Researcher: The target is a putative pterin-4-alpha-carbinolamine dehydratase: MTDLSQKHCVPCEGGDPPLTEEEEDGLIKKVNGWFLLRDGEHKIRKVFKLKSFKEAMRLVNSIATIAEKEGHHPDIYIFYNKVQIELFTHAVGGLSENDFIMASKIDLI

The starting antibody Fv, numbered sequentially along each chain, is: VH: QVQLQQSGAELVRPGASVTLSCKASGYDFTDLNIHWVKQTPVHGLEWIGTIFPADGFDAYNQKFKGKAILTAGKSSSTAYMELRSLTSEDSAVYYCTGTYLALFYWGQGTLVTVSA VL: DVVMTQTPLSLPVSLGDQASISCRSSQSLDDEYTYTFLHWYLQKPGQSPNLLIYKISNRASGVPDRFSGSGSGTDFTLKISRVEAEDLGVYFCSQSSIDSLTFGGGTKLEIK

This is the structural model for those sequences.
Amino acid sequence: MTDLSQKHCVPCEGGDPPLTEEEEDGLIKKVNGWFLLRDGEHKIRKVFKLKSFKEAMRLVNSIATIAEKEGHHPDIYIFYNKVQIELFTHAVGGLSENDFIMASKIDLI
Amino acid sequence: QVQLQQSGAELVRPGASVTLSCKASGYDFTDLNIHWVKQTPVHGLEWIGTIFPADGFDAYNQKFKGKAILTAGKSSSTAYMELRSLTSEDSAVYYCTGTYLALFYWGQGTLVTVSA
Amino acid sequence: DVVMTQTPLSLPVSLGDQASISCRSSQSLDDEYTYTFLHWYLQKPGQSPNLLIYKISNRASGVPDRFSGSGSGTDFTLKISRVEAEDLGVYFCSQSSIDSLTFGGGTKLEIK
Repeated sequence: MTDLSQKHCVPCEGGDPPLTEEEEDGLIKKVNGWFLLRDGEHKIRKVFKLKSFKEAMRLVNSIATIAEKEGHHPDIYIFYNKVQIELFTHAVGGLSENDFIMASKIDLI
Repeated sequence: QVQLQQSGAELVRPGASVTLSCKASGYDFTDLNIHWVKQTPVHGLEWIGTIFPADGFDAYNQKFKGKAILTAGKSSSTAYMELRSLTSEDSAVYYCTGTYLALFYWGQGTLVTVSA
Repeated sequence: DVVMTQTPLSLPVSLGDQASISCRSSQSLDDEYTYTFLHWYLQKPGQSPNLLIYKISNRASGVPDRFSGSGSGTDFTLKISRVEAEDLGVYFCSQSSIDSLTFGGGTKLEIK
């Protein structure tokens, strides 16, 4: 957990390969409560339930701050007090280590 | 490496106001959430509220609404807490603590003494 | 609001003893809401609090492995396997959420 959260995202180049399924399986164990989805381009997803809309928006703003600093941005869905986060890397057509770095930082907000 | 330097001790009269400061260094101030905590022997550690410098959002313990006002100066990397309408019950040590990714960094504390 | 209750209020020990401090929350911290976390701090005499354990069981940087945290639901424990003189002071548990903090009343670890 702590090892990924101490890393920083690095730019991915077009044509770089996505993580292998073995690499994904290793990295998903280092984050908490994220679902690994493989029914298309691979991505990870987590749904956060907060006590209020105010707390949900506070979480979203915290995620936005981290994403801008790291240069790696999730898809963010807001349903009142629920926030769904999806991470994948367009440049590689699937998952990269950056997705798991972001997930680990989000887990520690 | 994050360091929080708090302003010096205050001796103030009842009914007055005082503003305490908390200057952050060693990290990007806008990445920190700044909490203020009151410590007295009777009540221990009590959370007053939090300021989020990145967007200026704040949250308060209901007990301290109207007593404390939290602000932040991004350019000075400094969080502020104004305490209003001081009474002897406001005499305490006040801490700021900054958080980033579940890690907490504490200032050295500011003693406020309210005396007639 | 979540109320945190620590026991004991005072814990006299001899150096080298094992020490155990309990923290109980008024609401389950395993509950349906994300981002509700349990932490431990040590405040040595004349100093500010310092983070010891975060998220129940994770030691902060530089914290010796004789410190361990555990628990779930409403019941949490800090253990020190072998107390050293530098461990003396007041231990606080706390609960944090996205925009709030609460603290336990403290446990003073002292030489008997």

Modeller: Every structure and binding outcome here is a prediction, with no measured affinity behind it.

Researcher: What happens with light Tyr33 to Asn and light Tyr35 to Pro, both in CDR-L1?

Modeller: This candidate badly underperforms the starting design in silico, with no reliable pose. Originally, Tyr33 lies against target Lys49, Leu50 and Lys51, while Tyr35 contacts target Phe48, Leu59 and Ile109 and hydrogen-bonds to the Ile106 backbone. Losing both rings probably strips away too much surface. The start remains our reference, the best design so far.

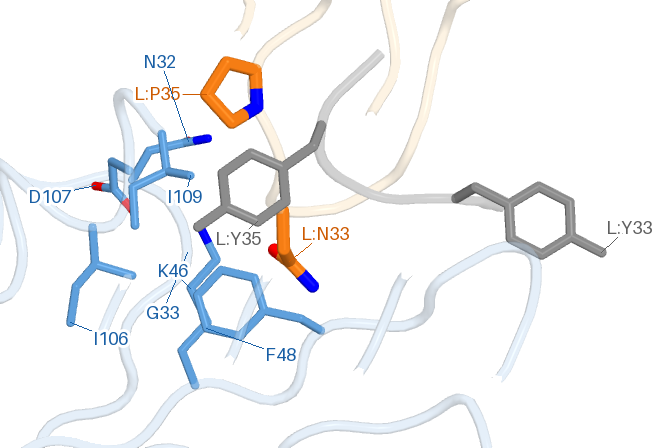
Light Tyr33 to Asn and Tyr35 to Pro, overlaid on the reference pose near target Phe48, Ile106 and Ile109, with old side chains gray, new ones orange and target residues blue. Each close-up shows one of several predicted models, with close polar atoms joined by dashes; the text counts only contacts that most of the models share.

Researcher: And light Tyr35 to Pro with heavy Asp28 to Thr?

Modeller: Predicted binding is again far weaker. No dependable pose emerges, and Asp28, in CDR-H1, only grazes target Lys69 to begin with. Suspicion falls on the shared proline, which removes an aromatic ring and constrains the loop.

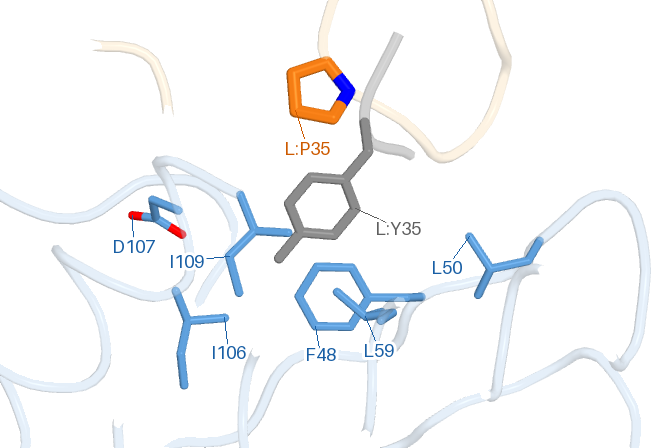
Light Tyr35 to Pro near target Phe48, Leu59 and Ile109.

Researcher: How about light Phe37 to His and light Asp99 to Ala?

Modeller: The modelled interaction gets stronger, making this the reference. In CDR-L1, Phe37 hardly reaches the target's C-terminus, whereas histidine's polar ring hydrogen-bonds to the Asp107 and Ile109 backbone and contacts Leu108. In CDR-L3, alanine keeps the contact with target Glu55 without aspartate's like charge. Either could help. The pose also shifts, bringing heavy Tyr100 against target Lys69 and breaking light Glu32's salt bridge to target Lys49.

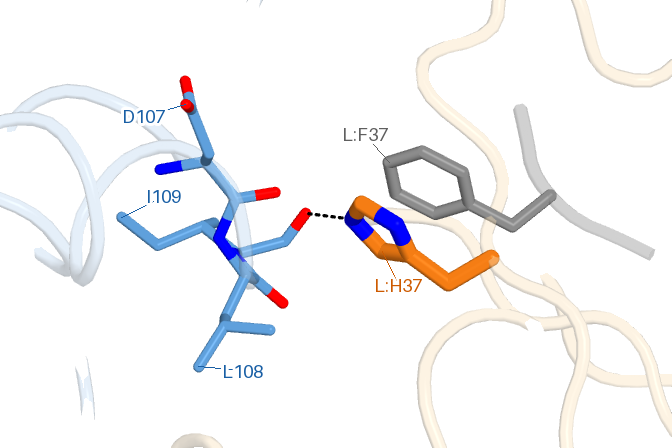
Light Phe37 to His beside target Asp107, Leu108 and Ile109.

Researcher: What do heavy Phe52 to Gln and light Tyr54 to Thr do?

Modeller: They underperform in silico. Position 52, in CDR-H2, trades ring contact with target Arg58 for a hydrogen bond to Ser62, and heavy Asp55's salt bridge to Arg58 disappears. Framework Tyr54 touches target Leu108 and hydrogen-bonds to Asp3 and Gln6; threonine holds none of these. The new bond apparently cannot compensate.

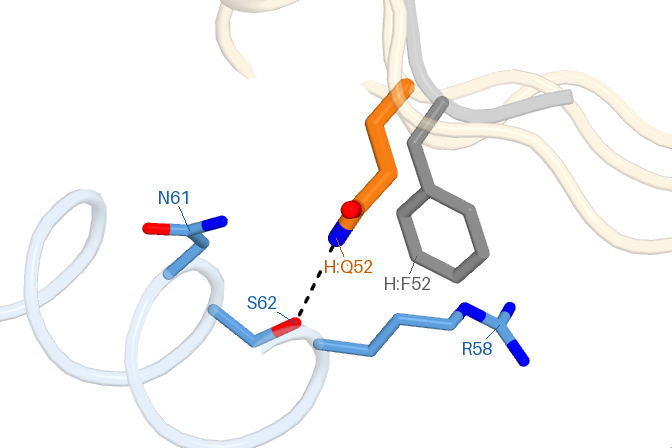
Heavy Phe52 to Gln near target Arg58, Asn61 and Ser62.

Researcher: Suppose we change heavy Asp55 to Lys and heavy Tyr100 to Asn?

Modeller: The candidate is predicted to bind much more weakly, and its placement is uncertain. Asp55, in CDR-H2, pairs with target Arg58 and hydrogen-bonds to Asn61, so lysine would put positive charge beside positive charge. In CDR-H3, asparagine would cover less of target Ile66 and Lys69 than tyrosine does.

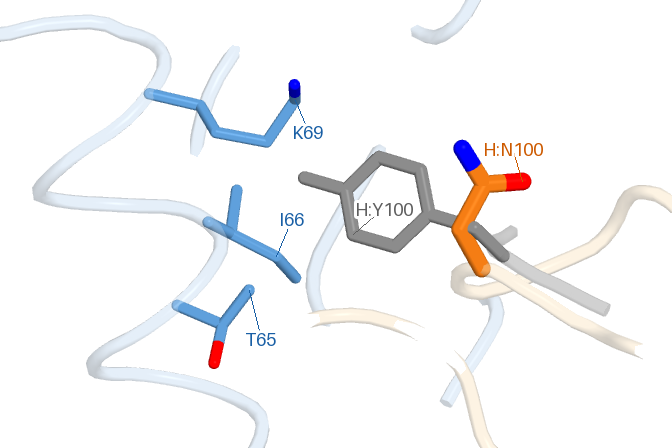
Heavy Tyr100 to Asn, overlaid on the reference pose near target Thr65, Ile66 and Lys69.

Researcher: What about light Tyr35 to Ile with light Ala99 to Asp?

Modeller: Here the modelled interaction gets weaker. Isoleucine still meets target Phe48 but loses tyrosine's Leu50 contact and its hydrogen bond to the Lys49 backbone. Aspartate gains a salt bridge to target Lys51 while restoring the like charge near Glu55. Those costs seem to outweigh the gains.

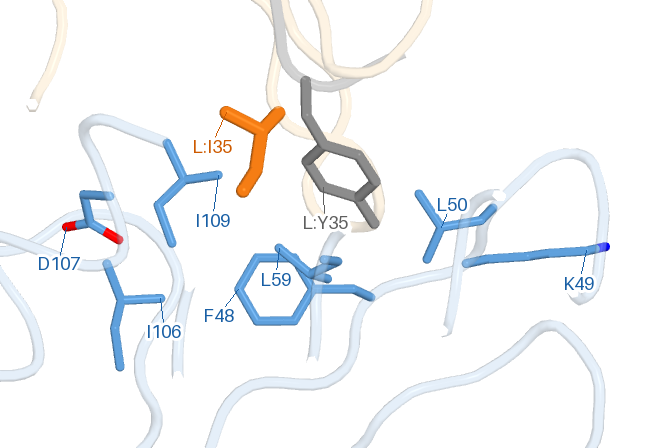
Light Tyr35 to Ile near target Phe48, Lys49 and Leu50.

Researcher: And heavy Phe104 to Glu with light His37 to Phe?

Modeller: That pair underperforms by a wide margin in silico, yielding no trustworthy pose. Phenylalanine cannot make histidine's hydrogen bonds to the target backbone. Phe104, in CDR-H3, has no stable target contact, so any harm from a charge there may arise within the antibody.

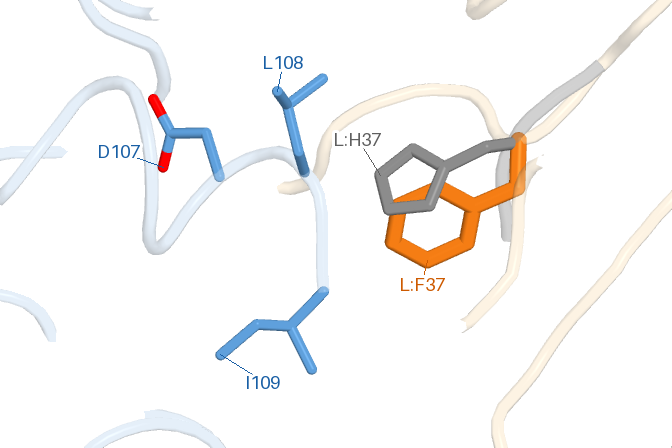
Light His37 to Phe, overlaid on the reference pose beside target Asp107, Leu108 and Ile109.

Researcher: How do heavy Asp31 to Gln and heavy Phe57 to Ile fare?

Modeller: They are predicted to bind more weakly. In CDR-H1, glutamine still touches target Thr65 and Lys69, but a neutral hydrogen bond replaces the Lys69 salt bridge. In CDR-H2, isoleucine only brushes target Lys54 and Arg58, whose long side chains lie against phenylalanine's flat ring. Either loss could matter.

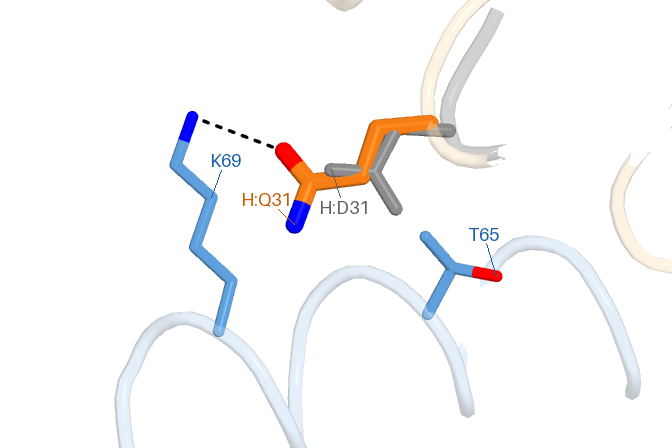
Heavy Asp31 to Gln beside target Thr65 and Lys69.

Researcher: What follows from light Tyr54 to Leu and light Ile98 to Gly?

Modeller: The modelled interaction weakens. Leucine touches target Met1 but gives up tyrosine's Leu108 contact and hydrogen bonds to Asp3 and Gln6. In CDR-L3, glycine has no side chain to replace isoleucine against target Glu55 and Arg58. Light His37 also loses its bond to target Asp107.

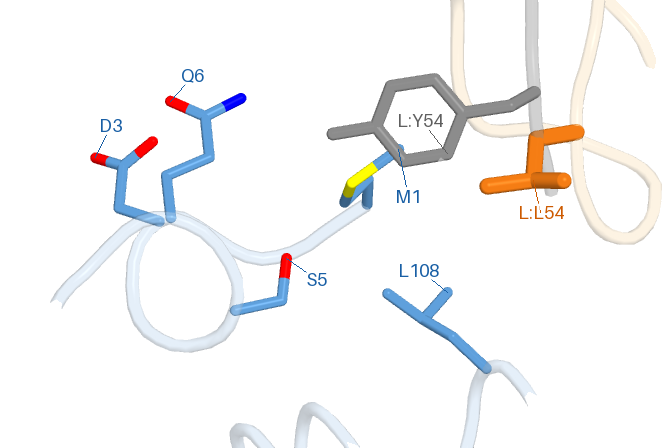
Light Tyr54 to Leu near target Met1, Asp3, Gln6 and Leu108.

Researcher: Consider heavy Asp55 to Thr and light Tyr33 to Trp.

Modeller: This candidate underperforms in silico. Tryptophan rests against target Lys49, which tyrosine now scarcely reaches. Threonine still touches target Asn61, but loses the hydrogen bond there and the Arg58 salt bridge. Although heavy Asn33 gains a hydrogen bond to Arg58, the arginine seems to prefer an acidic partner.

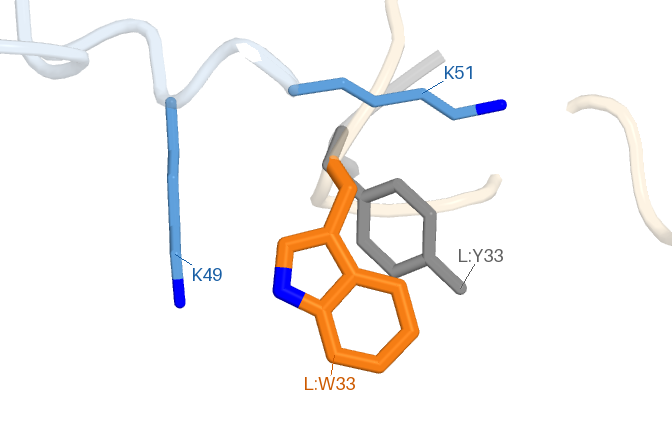
Light Tyr33 to Trp beside target Lys49 and Lys51.

Researcher: What about heavy Phe57 to His and light Tyr35 to Asp?

Modeller: The modelled interaction becomes far weaker, with no convincing pose. Aspartate would bring a charge to the hydrophobic target Phe48 and Leu50 that tyrosine contacts. Histidine would offer target Lys54 and Arg58 a smaller, more polar ring. Their separate effects are unknown.

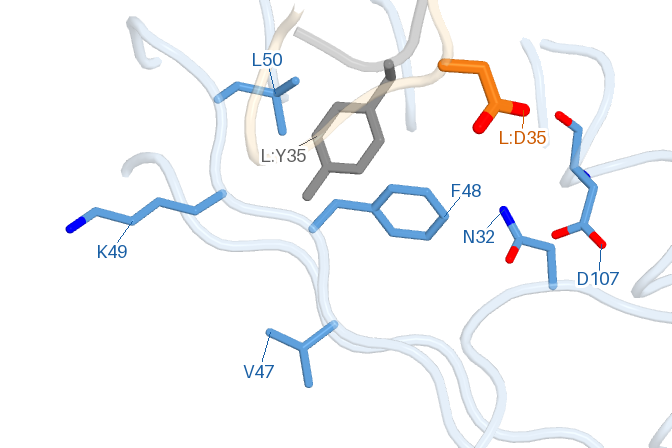
Light Tyr35 to Asp near target Phe48, Lys49 and Leu50.

Researcher: And heavy Phe52 to Leu with heavy Tyr100 to Phe?

Modeller: Predicted binding is much weaker, and the pose is unresolved. Leucine removes the aromatic face against target Arg58, while phenylalanine removes a hydroxyl near target Ile66 and Lys69. The known contacts don't explain so large a drop from such modest changes.

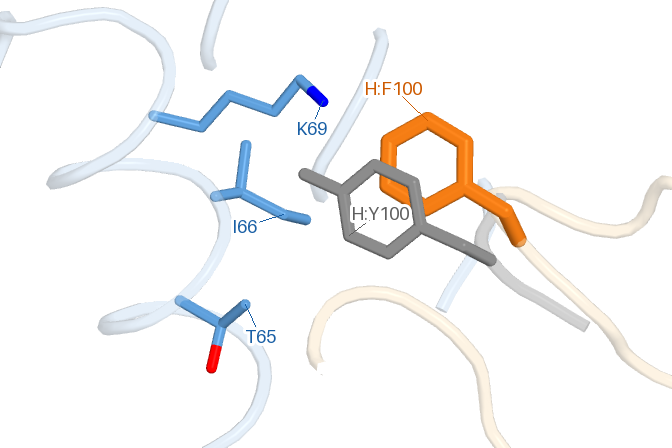
Heavy Tyr100 to Phe near target Thr65, Ile66 and Lys69.

Researcher: How does heavy Phe57 to Tyr do with light Glu32 to Pro?

Modeller: It underperforms in silico. Tyrosine keeps the contacts with target Lys54 and Arg58, and neither residue at light 32 holds the target steadily. Light Tyr35 slips off target Leu50, perhaps because proline reshapes CDR-L1, but the contacts explain little.

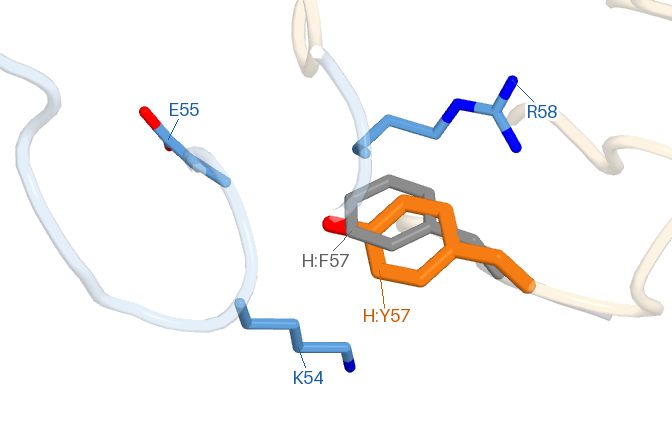
Heavy Phe57 to Tyr beside target Lys54, Glu55 and Arg58.

Researcher: What happens with heavy Tyr100 to Trp and light Tyr33 to Asn?

Modeller: The candidate is predicted to bind more tightly and becomes the reference. Tryptophan leaves target Lys69 and spreads across Ser62, Thr65 and Ile66, a helical patch that plausibly suits its broad ring. Neighbouring heavy Leu101 exchanges target Lys105 for Ile109. Asn33, like the tyrosine, only skims target Lys49, so tryptophan is the likelier contributor, though it isn't isolated.

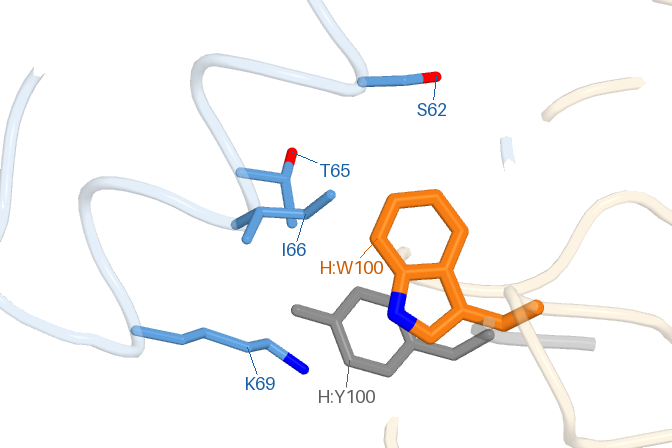
Heavy Tyr100 to Trp near target Ser62, Thr65, Ile66 and Lys69.

Researcher: And light Tyr35 to Leu with light His37 to Phe?

Modeller: These underperform heavily in silico. Leucine keeps target Phe48 and adds Leu59, but phenylalanine loses the hydrogen bond to the Ile109 backbone. Farther away, heavy Asp58 loses its salt bridge to target Lys54, and heavy Leu101 leaves Ile66. Both candidates restoring Phe37 fare poorly, suggesting that histidine matters.

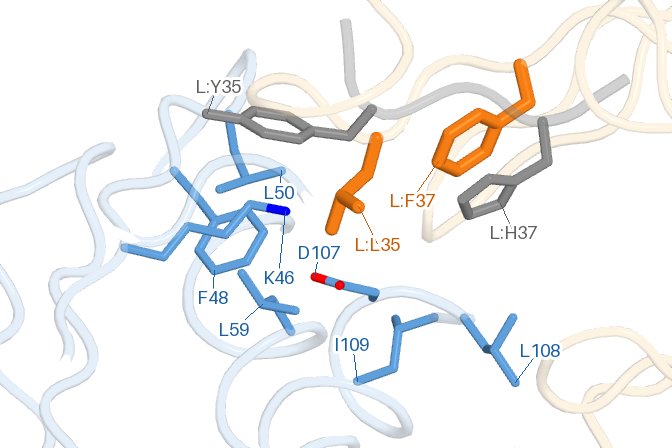
Light Tyr35 to Leu and His37 to Phe near target Phe48, Leu59 and Ile109.

Researcher: What about heavy Asp31 to Glu and heavy Phe52 to Tyr?

Modeller: The modelled interaction strengthens, and both changes enter the reference. The longer glutamate keeps the salt bridge to target Lys69 and adds contact with Thr65 and Lys69. Tyrosine preserves the ring against target Arg58, while heavy Phe57 gains target Glu55. Retaining the chemistry while extending its reach may be what helps.

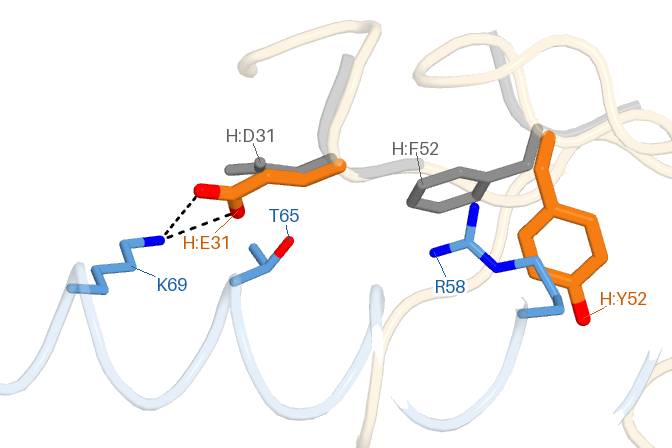
Heavy Asp31 to Glu and Phe52 to Tyr near target Arg58, Thr65 and Lys69.

Researcher: And heavy Tyr52 to Phe with heavy Trp100 to Tyr?

Modeller: That combination is predicted to bind more weakly, so the reference stands. Either ring at 52 contacts target Arg58, but Tyr100 touches target Lys69 instead of Ser62, Thr65 and Ile66. Light Ile98 also loses target Leu59. This supports tryptophan without separating it from position 52.

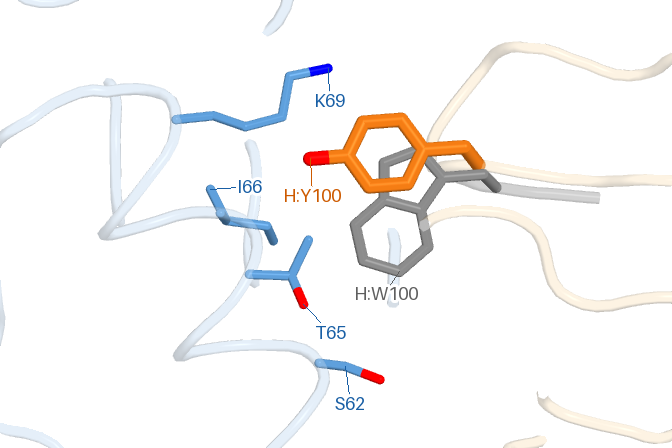
Heavy Trp100 to Tyr near target Ser62, Thr65, Ile66 and Lys69.

Researcher: Which design comes out best overall?

Modeller: The one carrying heavy Glu31, Tyr52 and Trp100 with light Asn33, His37 and Ala99. It has a confident pose and is predicted to bind far more tightly than the start: VH: QVQLQQSGAELVRPGASVTLSCKASGYDFTELNIHWVKQTPVHGLEWIGTIYPADGFDAYNQKFKGKAILTAGKSSSTAYMELRSLTSEDSAVYYCTGTWLALFYWGQGTLVTVSA VL: DVVMTQTPLSLPVSLGDQASISCRSSQSLDDENTYTHLHWYLQKPGQSPNLLIYKISNRASGVPDRFSGSGSGTDFTLKISRVEAEDLGVYFCSQSSIASLTFGGGTKLEIK

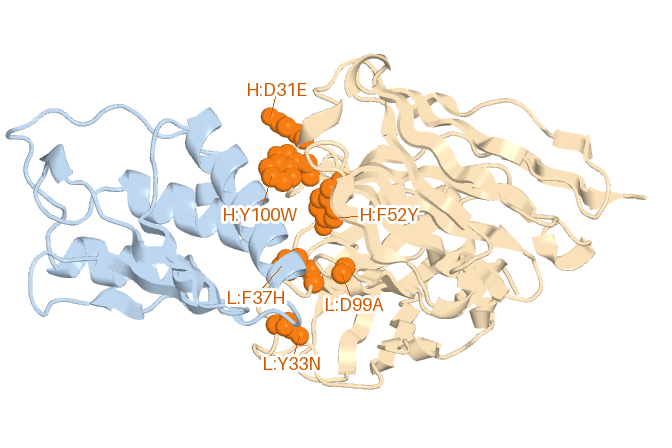
The final complex, with the target pale blue, the binder pale orange and side chains that differ from the start as orange spheres.

Researcher: What does this target want from a binder?

Modeller: Along the target helix from Lys54 to Lys69, the predictions favor acids and rings. Heavy Glu31, Asp55 and Asp58 pair with Lys69, Arg58 and Lys54 respectively. Heavy Tyr52 and Phe57 lie against Arg58, and heavy Trp100 covers Ser62, Thr65 and Ile66. Light Ile98 supplies hydrophobic bulk near Leu59, with small, neutral light Ala99 beside Glu55.

At the target's C-terminus, they favor hydrogen-bond donors for the backbone, light His37 and Lys55, with heavy Leu101 and light Tyr54 against Leu108.

They argue against removing the heavy-chain acids, swapping those rings for aliphatic side chains, placing an acid beside target Glu55, or putting proline in CDR-L1. Every candidate replacing light Tyr35 also underperforms, although it is not among the final design's main contacts. Since all changes come in pairs, these preferences remain inferences.